# Point mutations in a nanobody against a Sulfitobacter Hpt domain-containing protein

The target is an Hpt domain-containing protein from Sulfitobacter.

Target sequence: MNANFLAGLEKLREKFLAELSQRNASLKDAFSRLTAEDADENAIEDISWIAHKVSGSAATLGFKELGEQAARTERLILGTAGSHSADDAALRAEVTALIRLMDDPR

Starting nanobody, numbered sequentially rather than by an antibody scheme: QLQLVESGGGLVQAGGSMRLSCAASGFSIHDVIGWHRQAPGKQRELVAKIFVARTTYDDSVKGRFTISRDNTKNTVYLQMNSLKVEDTAVYYCAATMYVGLYRVTYWGQGTQVTVSS

Backbone model:
């Protein structure tokens, strides 16, 4: 294993973790807007983008469970046809699980 | 290249129908595409938007307007039925994309819709 490769990977991991707290704050905000009485349709759009960004790198940086949960959340949003309301229990469960893994990544 | 090209506007009698088209190339499935309108002397307002299969409508057009997407043609449509004089406006196609953590909106040139009584 090349020592320069390992040092570069650790820098990417550190950058990912440094950005993760901002992404988690954005995710919590979007989730609160998704579950509000006057649900904000922008919330689902924001959640999908956050999940996309997390899933793109988490597994390769050693956060396999986080990466899998982010990918599952994104697939649920992108795979849904027709109407998708703020009361969708499956979507709420997936976002809740994603928030937990962003708070304690593994 | 990112491109938004509107077509389909024109003159229509009240009660009539019209379909607007927006050819939207260079955008991903995470981008929100929609229609806004600006009547004379008014601010531009959202009419309808589509994110994947999810649609959102302004209350004033619900039940009369339908937004749809044909991914094979990279085109978003606005079907406008039961048109009213109040629907007279310049209609703009808009795409919202994410650059980092920020939303950025890209606008088309607009197409005039005029509803005569």
């Amino acid at each position: 294993m090349n020592a320069n490769f390992l040092a570069g990977l650790e820098k990417l991991r550190e950058k990912f973790l440094a950005e993760l707290s901002q992404r988690n704050a954005s995710l919590k905000d979007a989730f609160s807007r998704l579950t509000a009485e006057d649900a904000d349709e922008n919330a689902i759009e924001d959640i999908s983008w956050i999940a996309h960004k997390v899933s793109g790198s988490a597994a390769t940086l050693g956060f396999k469970e986080l990466g899998e949960q982010a990918a599952r959340t994104e697939r649920l949003i992108l795979g849904t046809a027709g109407s998708h309301s703020a009361d969708d229990a499956a979507l709420r469960a997936e976002v809740t699980a994603l928030i937990r893994l962003m708070d304690d990544p593994r | 290249q990112l491109q938004l090209v509107e077509s389909g506007g024109g003159l229509v009698q009240a009660g009539g129908s019209m379909r607007l088209s927006c050819a939207a190339s260079g955008f991903s499935i995470h981008d929100v595409i929609g229609w806004h309108r600006q009547a004379p002397g008014k601010q531009r307002e959202l009419v309808a938007k589509i994110f994947v299969a999810r649609t959102t409508y302004d209350d004033s057009v619900k039940g009369r307007f339908t937004i749809s997407r044909d991914n094979t043609k990279n085109t978003v449509y606005l079907q406008m039925n039961s048109l009213k004089v109040e629907d007279t406006a310049v209609y703009y196609c808009a795409a919202t994309m994410y650059v980092g953590l920020y939303r950025v909106t890209y606008w088309g040139q607009g197409t005039q819709v005029t509803v005569s009584s």

Every structure and effect described here is a prediction, and none rests on a binding measurement.

1. I29N, in CDR1 of the nanobody, leaves predicted binding essentially unchanged. Neither the isoleucine nor the asparagine makes a persistent contact with the target, which probably explains why trading a hydrophobic side chain for a polar one matters so little. The starting design remains the parent.

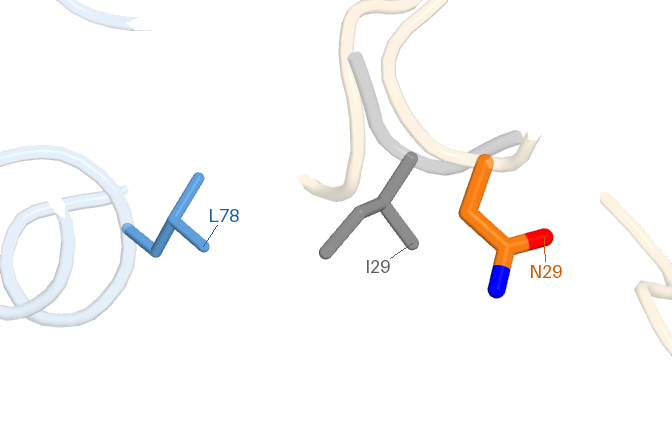
I29N near target L78, with the old side chain in gray, the new one in orange and the target in blue. Here and below, any dashes link polar atoms that lie close in one sampled model; the text counts only contacts that most of the models share.

2. K49Y, in CDR2, gives a large predicted loss and is dropped. In the parent, K49 forms a salt bridge with target E45 and a hydrogen bond to target N42. Tyrosine replaces a flexible, positively charged side chain with a bulky neutral ring, so the salt bridge cannot survive. The variant cannot be placed reliably on the target, which leaves the parent's contacts as our only basis for suspecting the lost charge, the added bulk or both.

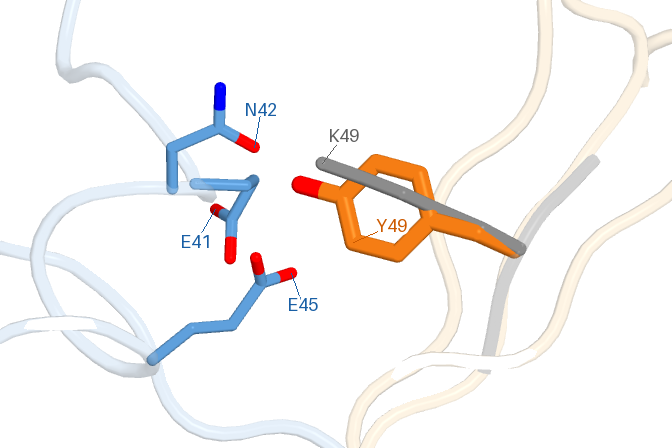
K49Y superimposed on the parent's pose, with target E41, N42 and E45.

3. Y98P, in CDR3, is predicted to bind more tightly. The tyrosine lies against target D46 and W49 and hydrogen bonds to both the side chain and the backbone of D46. Proline gives up those hydrogen bonds, but keeps the packing and extends it to target I50. The nanobody also settles into a different pose, in which its D31 hydrogen bonds to target W49, its M97 rests against the same tryptophan, and its G100 backbone hydrogen bonds to target S26. A compact residue that restricts the backbone may help the whole loop fit, so the benefit need not be local. Y98P is carried forward.

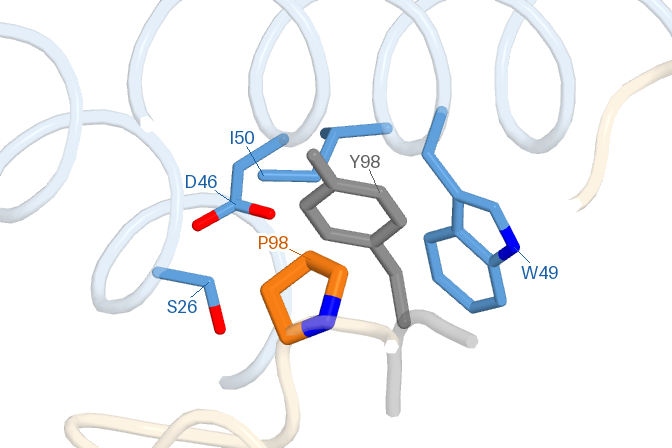
Y98P with the earlier nanobody superimposed on the new pose, showing target S26, D46, W49 and I50.

4. R54Y, in CDR2, is predicted to be neutral. R54 sits against A81 and G82 in a loop of the target. Tyrosine keeps both contacts and adds hydrogen bonds to the backbone of target L78 and A81. These bring no evident advantage, perhaps because they only replace bonds that the backbone would otherwise make with water. The parent keeps R54.

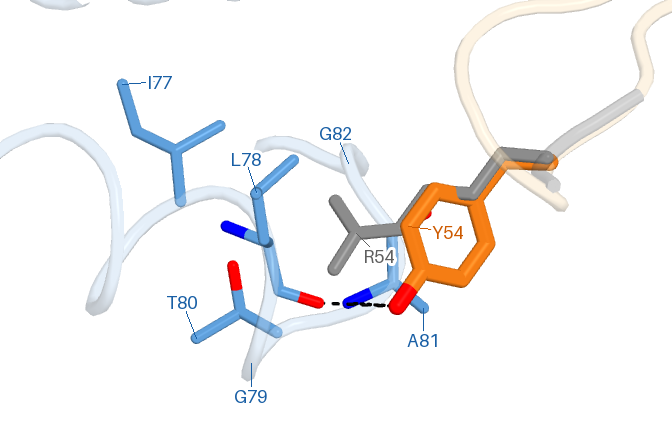
R54Y beside the target segment from I77 to G82.

5. With D31E, in CDR1, predicted binding is reduced. Glutamate retains the aspartate's hydrogen bond to target W49 and also packs against the ring, while the nanobody's F51 and R54 pick up contacts with target G82. The contacts therefore do not explain the loss. A longer, more flexible side chain may be harder to accommodate beside the tryptophan, but that is conjecture. D31 stays.

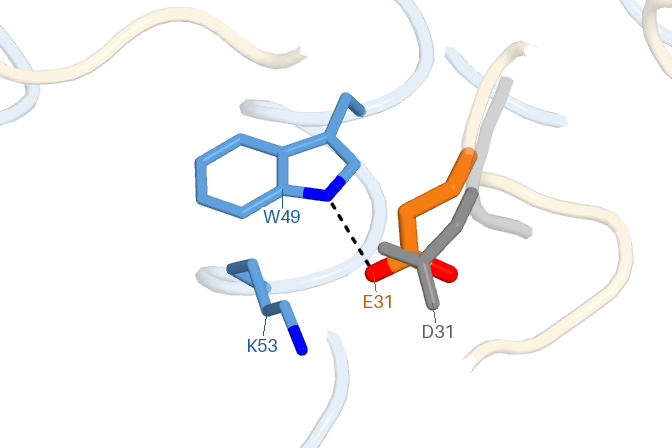
D31E with target W49 and K53.

6. V32I, at the next position in CDR1, makes no appreciable difference to predicted binding. Valine leans against target E45, and isoleucine does the same. There seems to be room for the extra carbon, but it reaches no new partner, and the mutation is not kept.

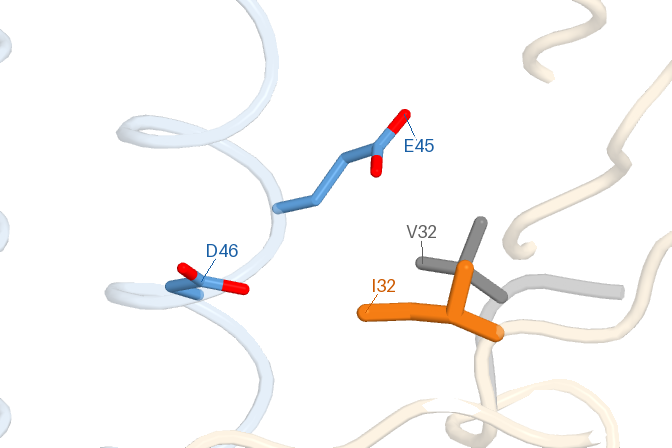
V32I with target E45 and D46.

7. R54A is expected to bind about as well as the parent. Cutting the arginine back to a methyl group reduces its packing against target A81 and G82 to a glancing contact with A81, while the nanobody's F51 gains a contact with G82. Either the long side chain contributes little in this parent, or its neighbor makes up the difference. The parent is unchanged.

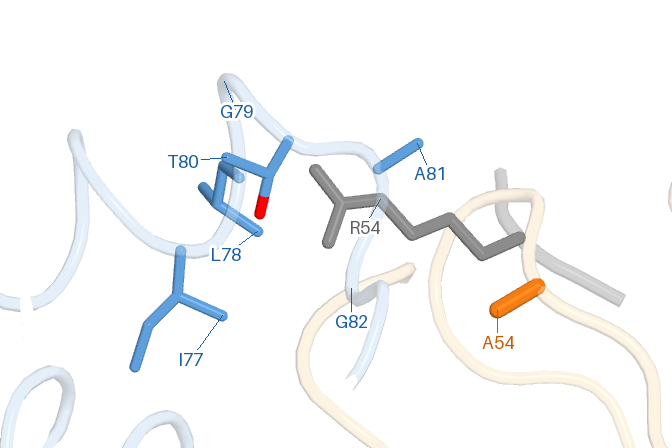
R54A beside target residues I77 to G82.

8. P98L is predicted to be deleterious. Proline touches target D46, W49 and I50, whereas leucine holds on to W49 alone, and the pose moves again. The hydrogen bonds from D31 to target W49 and from the G100 backbone to target S26 disappear, as does the contact between L101 and target D29. New contacts made by the nanobody's H30 and F51 apparently do not compensate. Since both tyrosine and leucine fare worse than proline, loop shape probably matters more here than hydrophobic bulk. P98 is retained.

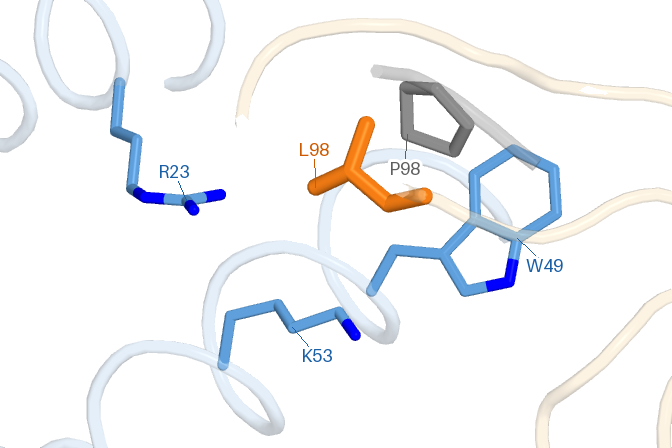
P98L with the earlier nanobody superimposed on the new pose, showing target R23, W49 and K53.

9. R103E, in CDR3, is predicted to bind far more weakly. The parent's R103 lies along target N42 and D46 and forms a salt bridge with D46, although it also comes close to the positive charge of target R33. Glutamate might look like a way to relieve that repulsion, but in the same pose it would put a negative charge next to D46. No dependable pose emerges for the variant. The acidic partner appears to count for more than the nearby arginine, and R103 stays.

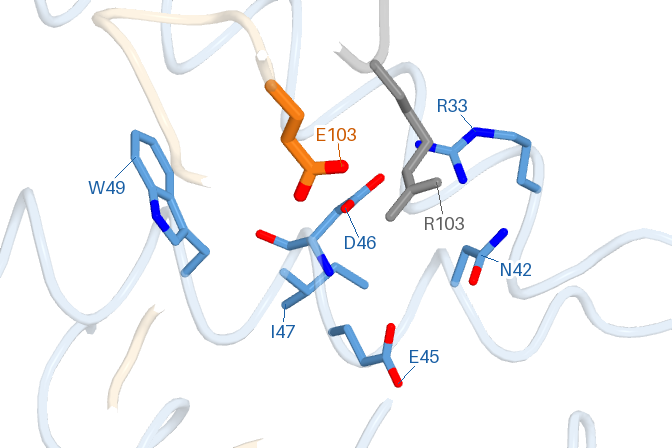
R103E superimposed on the parent's pose, with target residues including R33, N42, E45 and D46.

10. With R54W, predicted binding is about the same. Tryptophan keeps the contact with target A81 and exchanges the one with G82 for packing against I44. Arginine, tyrosine, alanine and tryptophan all perform similarly, which suggests that this position asks for no particular size or charge. The mutation is not carried forward.

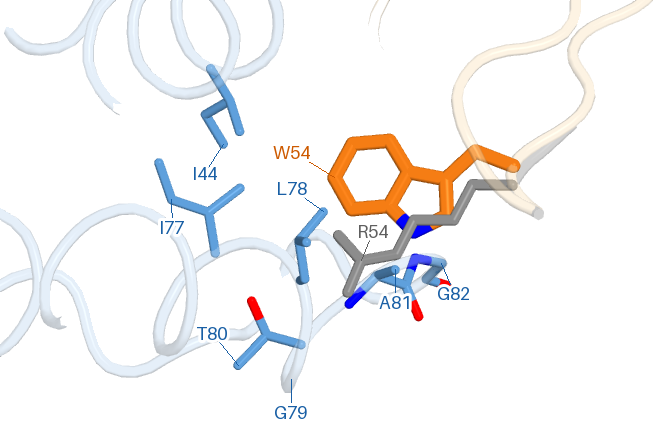
R54W with target I44 and the segment from I77 to G82.

11. G100Y, in CDR3, produces neither a predicted gain nor a predicted loss. The hydrogen bond to target S26 comes from the backbone at this position, and it survives the substitution. The new ring lies against target Q22 and A25, but the neighboring L101 of the nanobody loses its contact with target D29. The two changes may simply cancel, and the parent keeps its glycine.

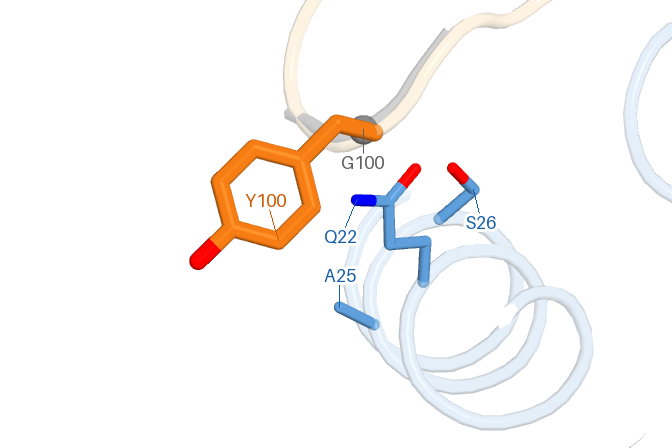
G100Y with target Q22, A25 and S26.

12. H30T, in CDR1, is expected to be a weaker binder. The histidine rests against target H52 and hydrogen bonds to target E74, while threonine only grazes W49, H52 and E74. Threonine can form hydrogen bonds too, but it is probably too short to reach the glutamate well, and it has no ring to lay against H52. H30 is kept.

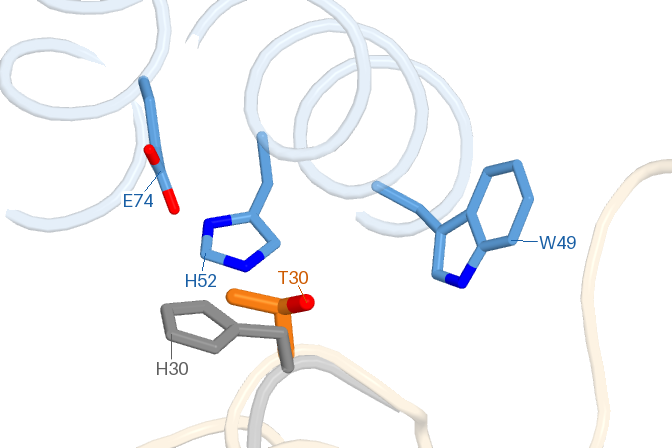
H30T with target W49, H52 and E74.

13. For R103S, the predicted loss is large. Serine is too short to reproduce the arginine's packing against target N42 and D46 and has no charge to pair with D46, and the modelled complex is too uncertain to interpret. Unlike glutamate, serine brings no negative charge, so repulsion alone cannot account for both results at this position. The arginine's own interactions seem to be needed, and the parent stands.

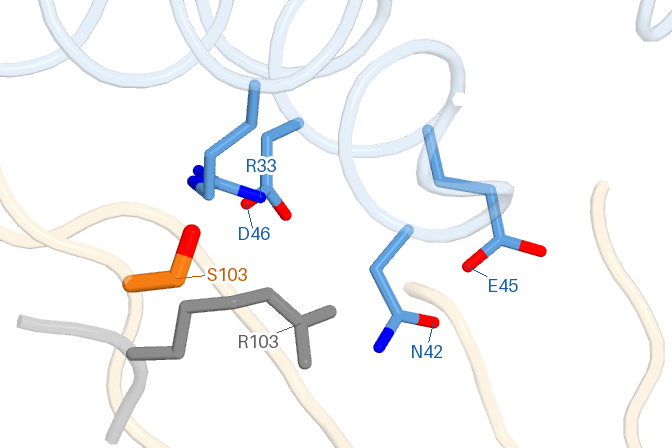
R103S superimposed on the parent's pose, with target R33, N42, E45 and D46.

14. V32T is predicted to have little or no effect. Threonine has nearly the shape of valine, so it keeps the packing against target E45, and its hydroxyl adds a hydrogen bond to that residue. The bond may do no more than repay the cost of stripping water from the two groups. Valine, isoleucine and threonine, all branched at the beta carbon, serve about equally well, and V32 remains.

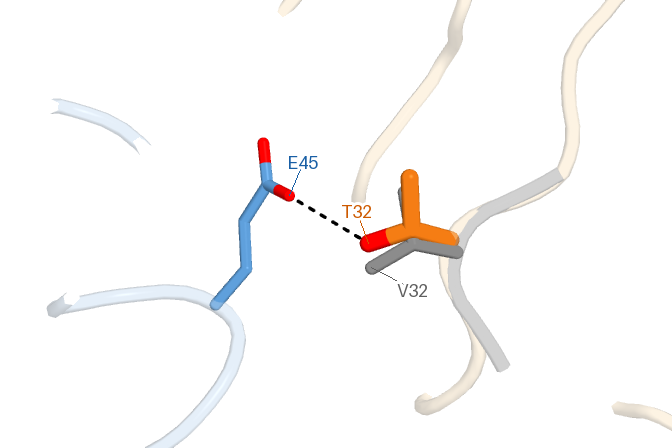
V32T with target E45.

15. K49T reduces predicted binding. Lysine packs against target E45, forms a salt bridge with it and hydrogen bonds to target N42, whereas threonine makes no lasting contact at all. Elsewhere, the nanobody's I29 gains packing against target L78 and its H30 against E74 and L78, but R103 loses its packing against target D46. The extra CDR1 contacts seem a poor exchange for a long cationic side chain at E45, so K49 is retained.

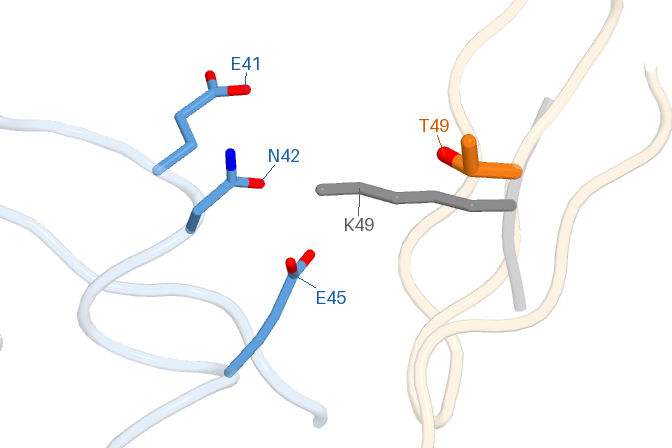
K49T with target E41, N42 and E45.

16. K49Y, now made in the parent that carries P98, is again expected to be a much weaker binder. It removes the lysine that engages target N42 and E45, and once more no trustworthy pose is found. Threonine also lacks the charge yet does less harm, which suggests that the ring carries an additional steric cost. The parent is unchanged.

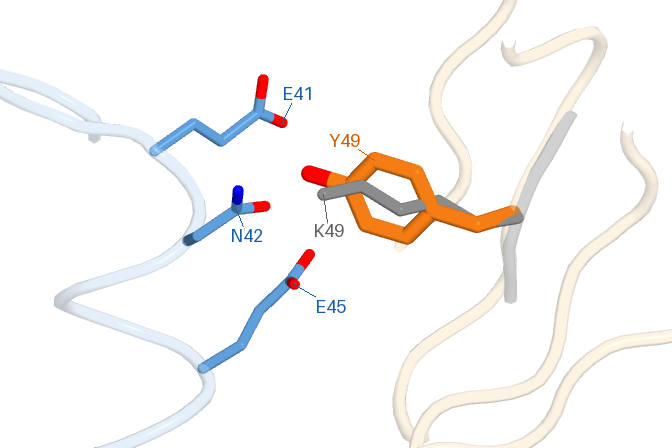
K49Y superimposed on the pose of the P98 parent, with target E41, N42 and E45.

17. F51L, in CDR2, gives a predicted gain. Phenylalanine contacts target E45, S48 and I77. Leucine keeps E45, lets go of the other two and meets L78 instead. The smaller aliphatic side chain may fit this helical surface more comfortably than a flat, rigid ring, with the leucine against leucine contact supplying the hydrophobic packing. F51L joins Y98P in the parent.

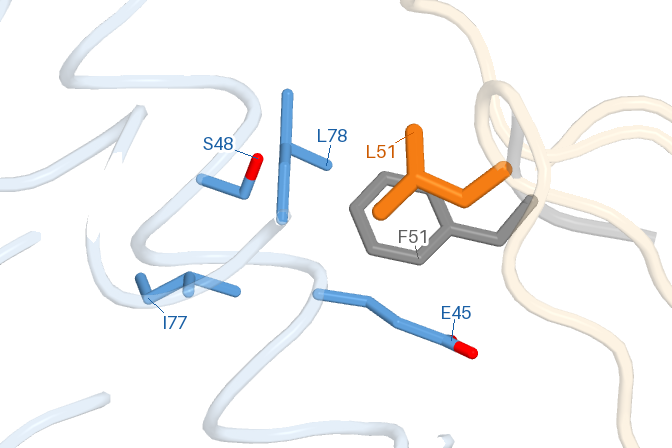
F51L with target E45, S48, I77 and L78.

18. V52A, at the adjacent CDR2 position, is predicted to be beneficial. Both valine and alanine pack against target L78, so the local contacts do not explain the gain. The visible difference is in CDR3, where R103 regains a salt bridge to target E45 that it has in the starting design. A smaller residue against L78 may let the nanobody seat itself in a way that favors this pairing. V52A is carried forward.

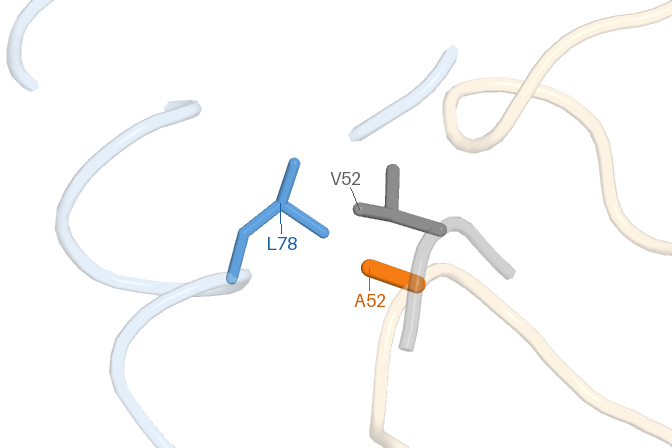
V52A with target L78.

19. D31F is predicted to bind more weakly than this parent. The aspartate's hydrogen bond to target W49 gives way to packing between the phenyl ring and the tryptophan. Losing the bond may contribute, but glutamate keeps it and also fares worse. Both replacements are larger than aspartate and press against W49, so the position may prefer a short polar side chain. D31 stays.

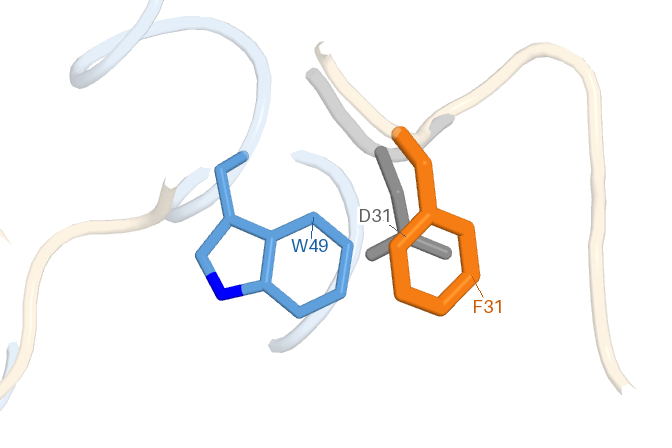
D31F with target W49.

The best design overall is F51L/V52A/Y98P, which is predicted to bind far more tightly than the starting nanobody and has a confidently modelled interface.

Final sequence: QLQLVESGGGLVQAGGSMRLSCAASGFSIHDVIGWHRQAPGKQRELVAKILAARTTYDDSVKGRFTISRDNTKNTVYLQMNSLKVEDTAVYYCAATMPVGLYRVTYWGQGTQVTVSS

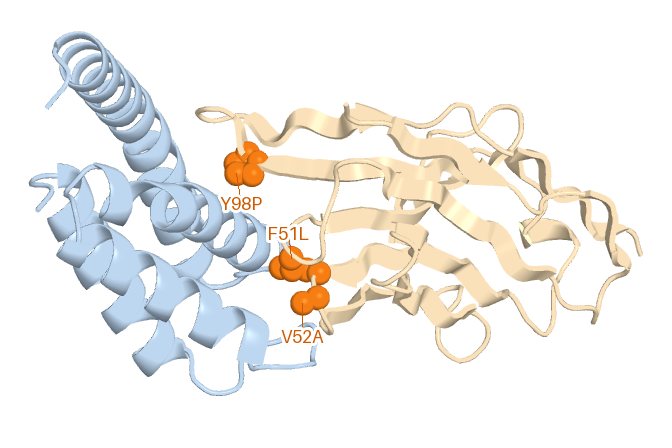
The whole final complex, with the target in pale blue, the nanobody in pale orange and the side chains of L51, A52 and P98 as orange spheres.

The predictions favor, above all, a binder that presents long, positively charged side chains to the target helix carrying N42, E45 and D46. In the final model, the nanobody's K49 pairs with E45, its R103 pairs with both E45 and D46, and each hydrogen bonds to N42. Every replacement tried at these two positions reduces predicted binding, so both are worth keeping, even with target R33 close to R103.

Around target W49, the preference appears to be for shape and reach. Proline at nanobody position 98 packs against target D46, W49 and I50, in a pose that also brings M97 and D31 to the tryptophan and the G100 backbone to target S26. Histidine at position 30 spans target H52 and E74. The predictions argue against tyrosine or leucine at 98, glutamate or phenylalanine at 31, and threonine at 30.

Facing target L78, modest aliphatic side chains are favored, with leucine preferred to phenylalanine at nanobody position 51 and alanine to valine at 52. Positions 29, 32, 54 and 100 tolerate the substitutions tried, although R54 makes more extensive contacts in the final model, including a salt bridge to target E41, and its tolerance is untested in that setting. Extra bulk or an extra hydrogen bond at these tolerant sites brings no predicted gain. What the predictions reward is keeping the charged anchors while fitting smaller side chains against the target at positions 51, 52 and 98.